A nanobody against bacterial D-alanyl-D-alanine dipeptidase

The target dipeptidase: MLKRILILWLALVIPAAADPIPDEFVEIREIIPDAVMDIRYVTEHNFLGTPVDGYHAAKCYLTEEAAAALAGVQADLNPFGFSIKIYDCYRPQRAVDHFVRWAKEVEDTATRTEFYPTLDKRNLFRDGYVAEKSSHSRGSTVDLTIVPVPVPDQPEFILGQTGQKECYLPADQRFADNSIDMGTGFDCFHKRSHPENPNLDPSQRINRLLLKTLMEKHGFQYYDKEWWHFTLKNEPFPDTYFDFVVK

The starting nanobody: EVQLVESGGGLVQPGGSLRLSCAASGVTFDVFRSGWFRQAPGKGREFVATHVVLYGVGRTNYADSVKGRFTISRDNAGNSVYLQMNSLRAEDTAVYYCLFSEYDSSSNSLVGRYWGQGTQVTVSS

Predicted structure:
Amino acid sequence: MLKRILILWLALVIPAAADPIPDEFVEIREIIPDAVMDIRYVTEHNFLGTPVDGYHAAKCYLTEEAAAALAGVQADLNPFGFSIKIYDCYRPQRAVDHFVRWAKEVEDTATRTEFYPTLDKRNLFRDGYVAEKSSHSRGSTVDLTIVPVPVPDQPEFILGQTGQKECYLPADQRFADNSIDMGTGFDCFHKRSHPENPNLDPSQRINRLLLKTLMEKHGFQYYDKEWWHFTLKNEPFPDTYFDFVVK
Amino acid sequence: EVQLVESGGGLVQPGGSLRLSCAASGVTFDVFRSGWFRQAPGKGREFVATHVVLYGVGRTNYADSVKGRFTISRDNAGNSVYLQMNSLRAEDTAVYYCLFSEYDSSSNSLVGRYWGQGTQVTVSS
């Protein structure tokens, strides 16, 4: 009578070490310690209404080339009593995938009033507001604005309590972002967010021109649908979409 | 062409000290960022410390794991960067690499990024 001794190999599932930040990337405050940070995708204050996959810290990672160029923009702003404020930088591919899943959950419209007040969520892919690949995942794209120094207070946003306000409203009637008045809030999916929108107030046009001119002087290219969005023209990784965690 | 030579690695007991040096030759533009990274067996290369010069202002940054124990410094006259490592621990065992990046202020662009060959640091009793 042969008794088979079953040796149960318990495979110890050791979590894979988190992917390191690539050597070519820098955390922006290493380069620009006075940059104002408002990393929306690590918070509930974004068009998804929840912290986005891949954002574990309120940090901005950029390729060293983009960070060095952005430092030039900051240096031009500082003598005039301004600073950049950063909403987003490198965006992990898993975060972009989270945008795609969110867009497919058509019944989840909790953030419509602030971020897409004039759009049907079912059309966000068709209309080009959500895509399966983002330039942000290549590491040389930044979403930003300008703030005065000393930096004004910004109220805390609490989803469900702060009260949603349409992002195209006048600055005193929408979320009190401490940004200079750009004519819309950040991530406003609306024609008023187009950098060349003809119906902006003169002060809003001047503020957008200030940002655009300084960013272009330092080698960035604007996106014609989003006043806040700029990509370095000479990207070091023009065909790579990274997926390391922001930590 | 820029070339980097690290030195000062070795075997040391826990709680000991080492001083790493990195000498750069062939630098023709401004040095924007200089610093130290390390790679332990089976791990990716990780940030240790940097010195950044931006428009004539220098500053340092450290990984949390080394703050208060390691000090980066730079030669006033030359293109050398140093890492003073105190209170060494076994987890500091790694190959240490120096990094230099060059910046051309006339074109407002990074023009080169260079790594040394590495120096072994072993912390063992």

The site has an acidic part, with target residues D23, E24, E30, E64 and E65, and a less polar part, with I31, P33 and the small helix residues A68, A71, G72 and A75. The nanobody meets it with all three CDR loops and some framework. Numbering runs sequentially along each chain, and changes are always in the binder. Every structure and outcome here is a computed prediction, with no laboratory measurement behind it. The baseline is the best design so far.

Trial 1. L to V at position 110, in CDR3, scores above the starting design. Both side chains rest against the target's E64 and E65, so the contacts do not explain the gain, though the shorter one may fit more easily. V110 joins the baseline.

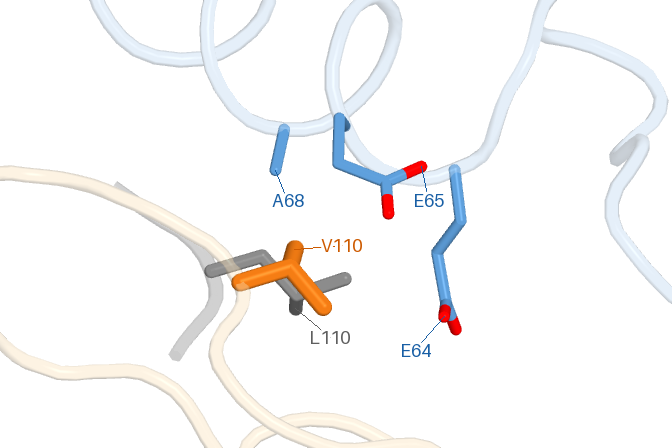
L to V at position 110 beside target E64, E65 and A68, with the old side chain gray, the new one orange and the target's residues blue. Throughout, dashed lines are the polar contacts of just the one model drawn; only those that persist from model to model count as bonds in the text.

Trial 2. With R to S at position 33, L to I at position 54 and R to L at position 113, the modelled interface deteriorates sharply. Binder R33, in CDR1, loses its salt bridges to target E30 and E64, and R113, in CDR3, loses those to E64 and E65. The nanobody adopts another pose, taking position 54 from target A68 to G81 and P148. Lost charge pairing is a likely cause, and the baseline stands.

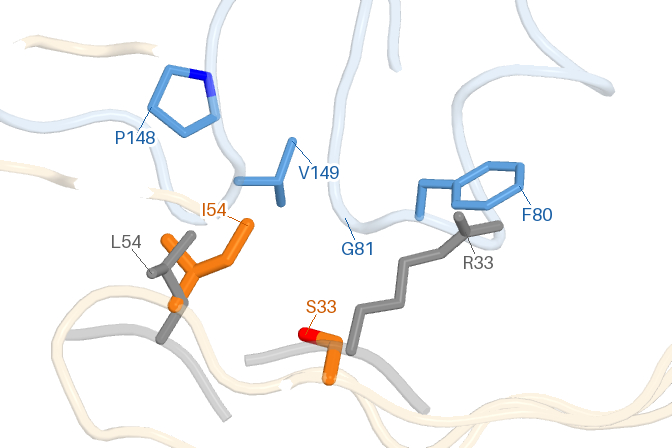
L to I at position 54 and R to S at position 33, with the old binder laid onto the new pose, near target F80, G81, P148 and V149.

Trial 3. R to K at position 33 and L to D at position 54 score far below the baseline. No reliable pose emerges. Lysine keeps the charge but may not span two glutamates as arginine does, while aspartate brings a charge to CDR2 where leucine touched target A68. Either could be responsible, and neither is kept.

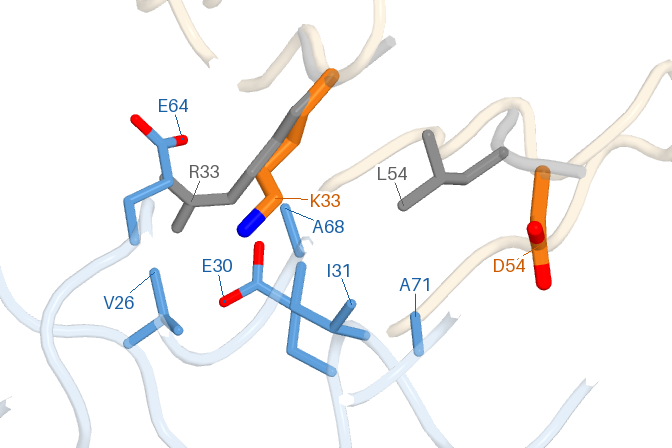
R to K at position 33 and L to D at position 54, laid onto the earlier pose, near target E30, E64 and A68.

Trial 4. V to I at position 57, together with N to P at position 108, is expected to help. Neither old residue had a steady contact. Now I57, in CDR2, reaches the target's P33, a suitable nonpolar partner, and P108, in CDR3, grazes H218. The credit cannot be divided, and both are carried forward.

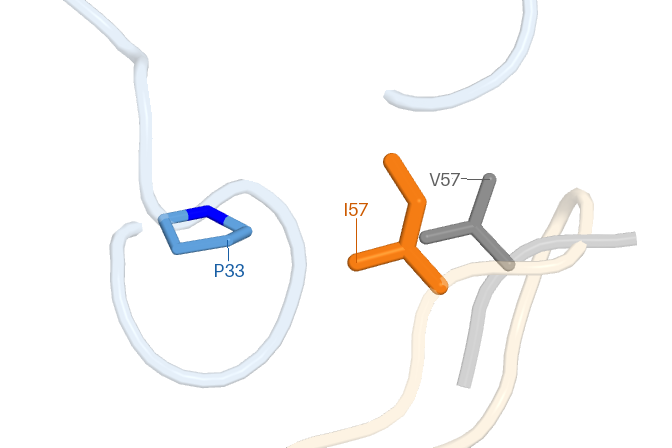
V to I at position 57, beside target P33.

Trial 5. R to T at position 33 is expected to hurt badly. The model can no longer place the nanobody with confidence. Threonine is short and neutral, unable to replace the salt bridges to target E30 and E64. Since this change comes alone, it is direct evidence for keeping R33.

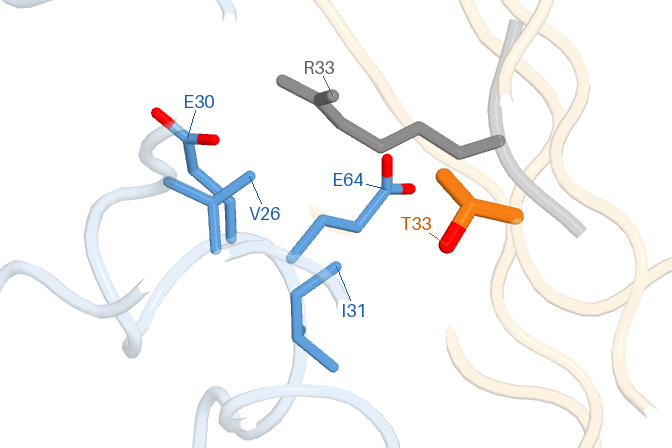
R to T at position 33, near target V26, E30, I31 and E64.

Trial 6. F to Y at position 32, P to G at position 108 and S to K at position 109 score below the baseline. In CDR1, Y32 gains a hydrogen bond to target E64 but gives up phenylalanine's contact with A68. G108 and K109 only brush E65. Elsewhere, binder T50 shifts its hydrogen bond to the backbone of target E30, and Y55 leaves target A75. No single cause stands out, and all three are dropped.

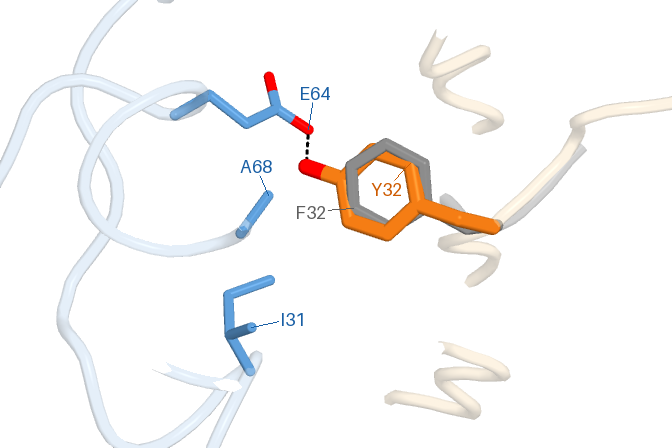
F to Y at position 32, near target I31, E64 and A68.

Trial 7. After R to A at position 33 and I to V at position 57, the modelled interface deteriorates severely. The pose becomes uncertain. Valine at 57 was tolerated in the starting design, so the lost arginine salt bridges are the likelier cause. The baseline stays.

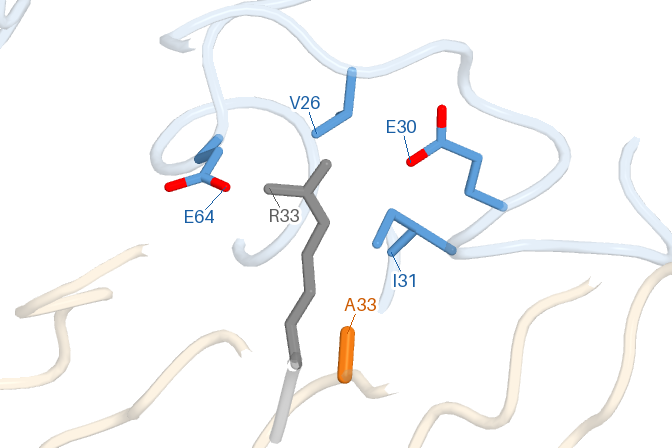
R to A at position 33, near target V26, E30, I31 and E64.

Trial 8. With F to Y at position 32, V to F at position 53 and Y to F at position 103, the modelled interface improves. Y32 again hydrogen-bonds to target E64, and binder R33 now lies against that glutamate too. F103, in CDR3, keeps tyrosine's contact with target A68, while position 53, in CDR2, still has no steady partner. The new hydrogen bond may contribute, but it also appeared in trial 6. All three enter the baseline.

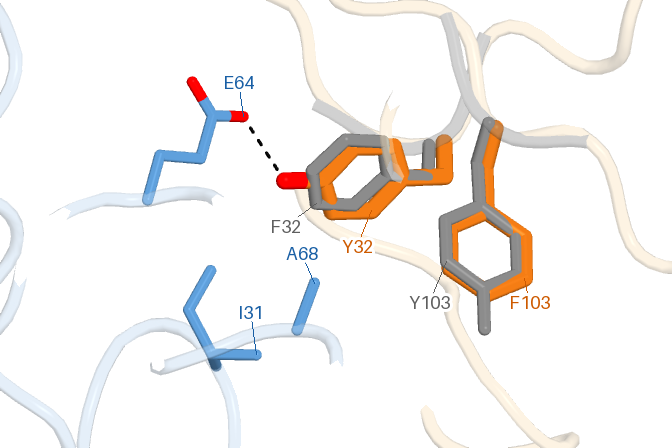
F to Y at position 32 and Y to F at position 103, near target I31, E64 and A68.

Trial 9. Y to H at position 32 scores below the new baseline. Histidine still touches target E64 and hydrogen-bonds to it, so that bond is evidently not the whole story. Binder R33 loses its close packing there, which suggests the larger ring supports a better local fit. Y32 remains.

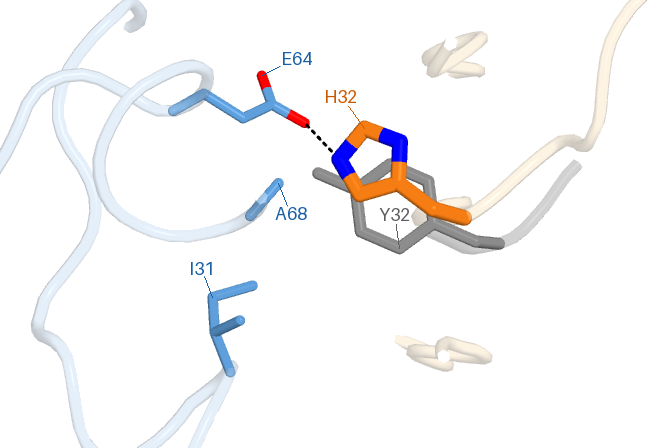
Y to H at position 32, near target I31, E64 and A68.

Trial 10. T to V at position 50, in CDR2, is expected to hurt. Valine has nearly the same shape and still touches target E30, but it lacks the hydroxyl for the hydrogen bond. Binder N61 also leaves E30, and new contacts, including a salt bridge from binder R59 to target D34, do not compensate. The hydroxyl appears to matter, and T50 stays.

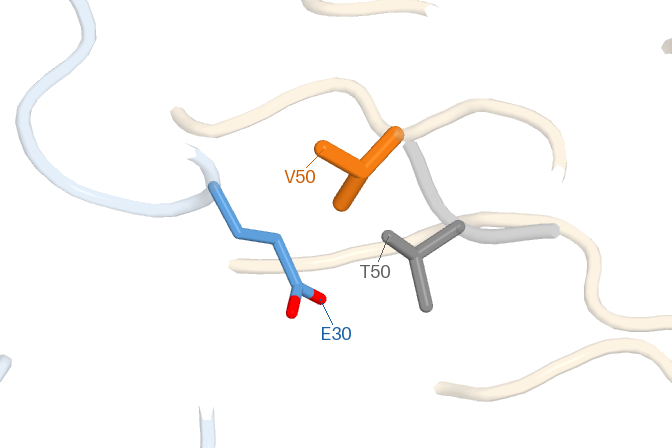
T to V at position 50, beside target E30.

Trial 11. Y to N at position 32 scores far below the baseline. Asparagine has no steady hold on the target, so both the packing and the hydrogen bond at E64 go, as does binder T50's bond to target E30. Probably asparagine is too small to do the ring's job. We keep tyrosine.

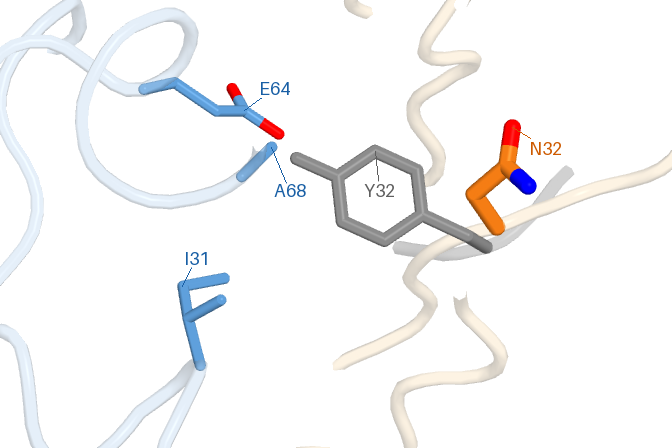
Y to N at position 32, near target I31, E64 and A68.

Trial 12. P to G at position 108 scores about level with the baseline. A glancing contact with target H218 gives way to an equally light one with A69. P108 stays, but it seems to add little, which points toward I57 as the useful change in trial 4.

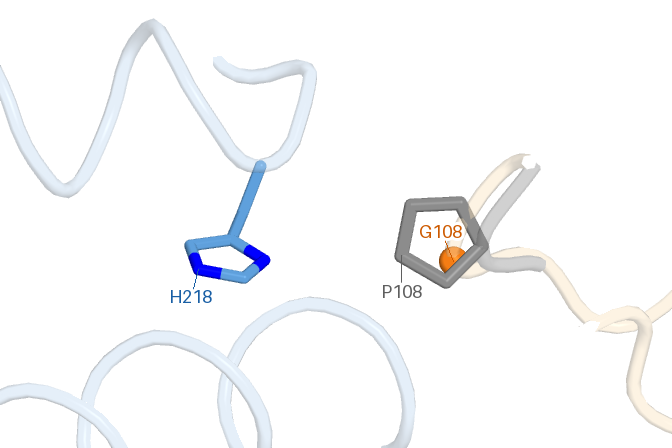
P to G at position 108, near target H218.

Trial 13. R to Q at position 33, Y to W at position 55 and R to I at position 59 are expected to hurt greatly. There is no dependable pose to inspect. In CDR2, Y55 lay along target A71, G72 and A75, and R59 against P33. Losing the charge at 33 could suffice, so we learn little about the other two, and none is kept.

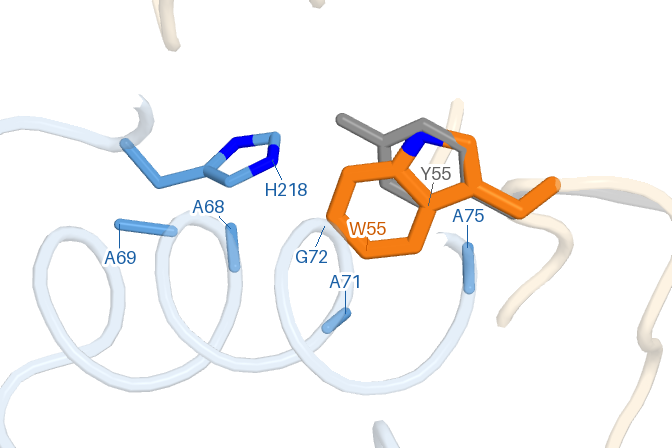
Y to W at position 55, laid onto the earlier pose, near target A71, G72 and A75.

Trial 14. Given L to S at position 54, R to H at position 59 and V to P at position 110, the modelled interface deteriorates steeply. No convincing pose remains. The old residues touched target A68, P33 and the E64–E65 pair, respectively. Serine offers less nonpolar surface and proline may distort CDR3, but the effects cannot be separated. The baseline holds.

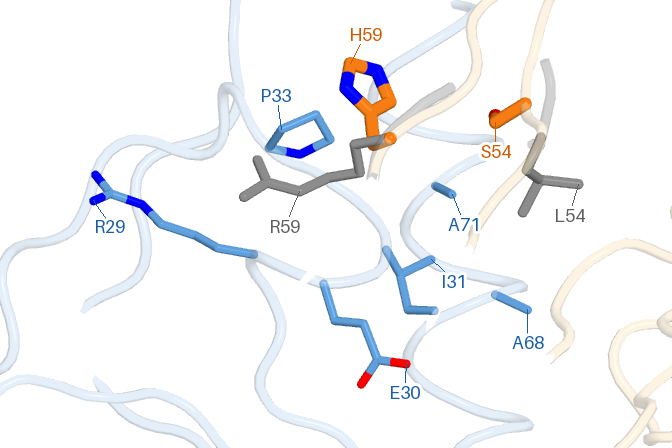
R to H at position 59 and L to S at position 54, laid onto the earlier pose, near target I31, P33 and A68.

Trial 15. S to P at position 101 and F to L at position 103 score far below the baseline. The placement is again unreliable. Proline cannot donate serine's hydrogen bond to target E64, and leucine removes the ring beside A68. Either CDR3 change could be at fault, and both are discarded.

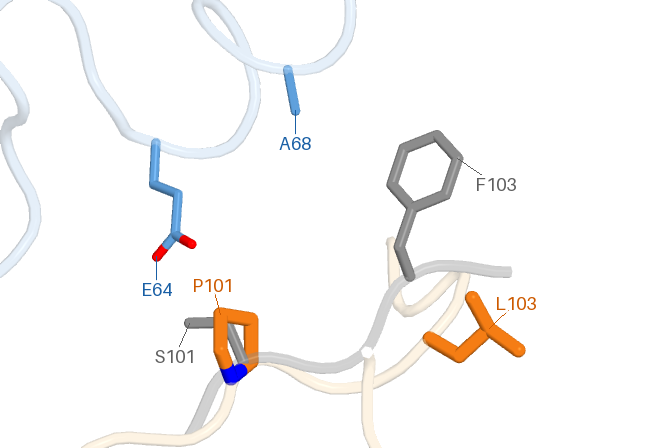
S to P at position 101 and F to L at position 103, laid onto the earlier pose, near target E64 and A68.

Trial 16. L to E at position 54, with I to Y at position 57, is expected to hurt severely. The model settles on no trustworthy pose. Glutamate may be unwelcome by target A68 on this acidic surface, and tyrosine may crowd P33. Neither is isolated, and neither is kept.

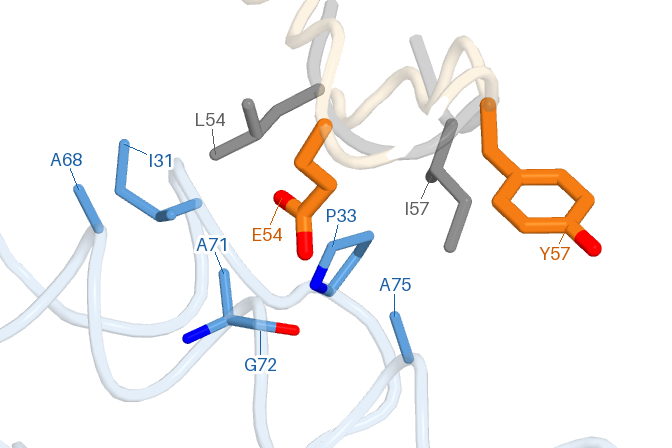
L to E at position 54 and I to Y at position 57, near target I31, P33, A68 and A71.

The best design comes from trial 8 and carries Y32, F53, I57, F103, P108 and V110. It scores far above the start, with a confidently predicted interface.

Its sequence: EVQLVESGGGLVQPGGSLRLSCAASGVTFDVYRSGWFRQAPGKGREFVATHVFLYGIGRTNYADSVKGRFTISRDNAGNSVYLQMNSLRAEDTAVYYCLFSEFDSSSPSVVGRYWGQGTQVTVSS

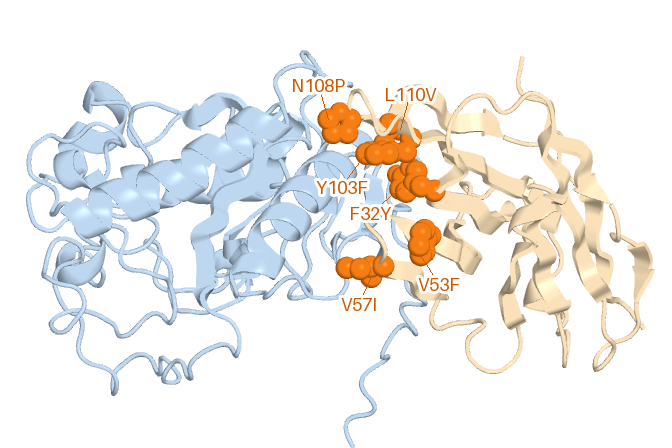
The final complex, with the target pale blue, the binder pale orange and side chains that differ from the start as orange spheres.

So what does this target want? The predictions favor positive charges and hydrogen-bond donors facing its acidic residues. Binder R33 bridges target E30 and E64, R113 pairs with E64 and E65, and R45 with D23. Hydroxyls complete the arrangement: T50 at target E30, and Y32 and S101 at E64. Single changes directly support arginine at 33, threonine at 50, a large ring at 32 and valine over leucine at 110.

Alongside these, the favored design covers target A68 with L54 and F103, the neighboring helix surface with Y55, I31 with V52, and P33 with I57 and R59. The evidence here is less direct: every replacement of L54 scores far lower, but always in company with other changes. Position 108 looks tolerant. The predictions argue against replacing R33, shrinking the ring at 32 or removing the hydroxyl at 50 and, more tentatively, against an acid at 54 or proline at 101 or 110.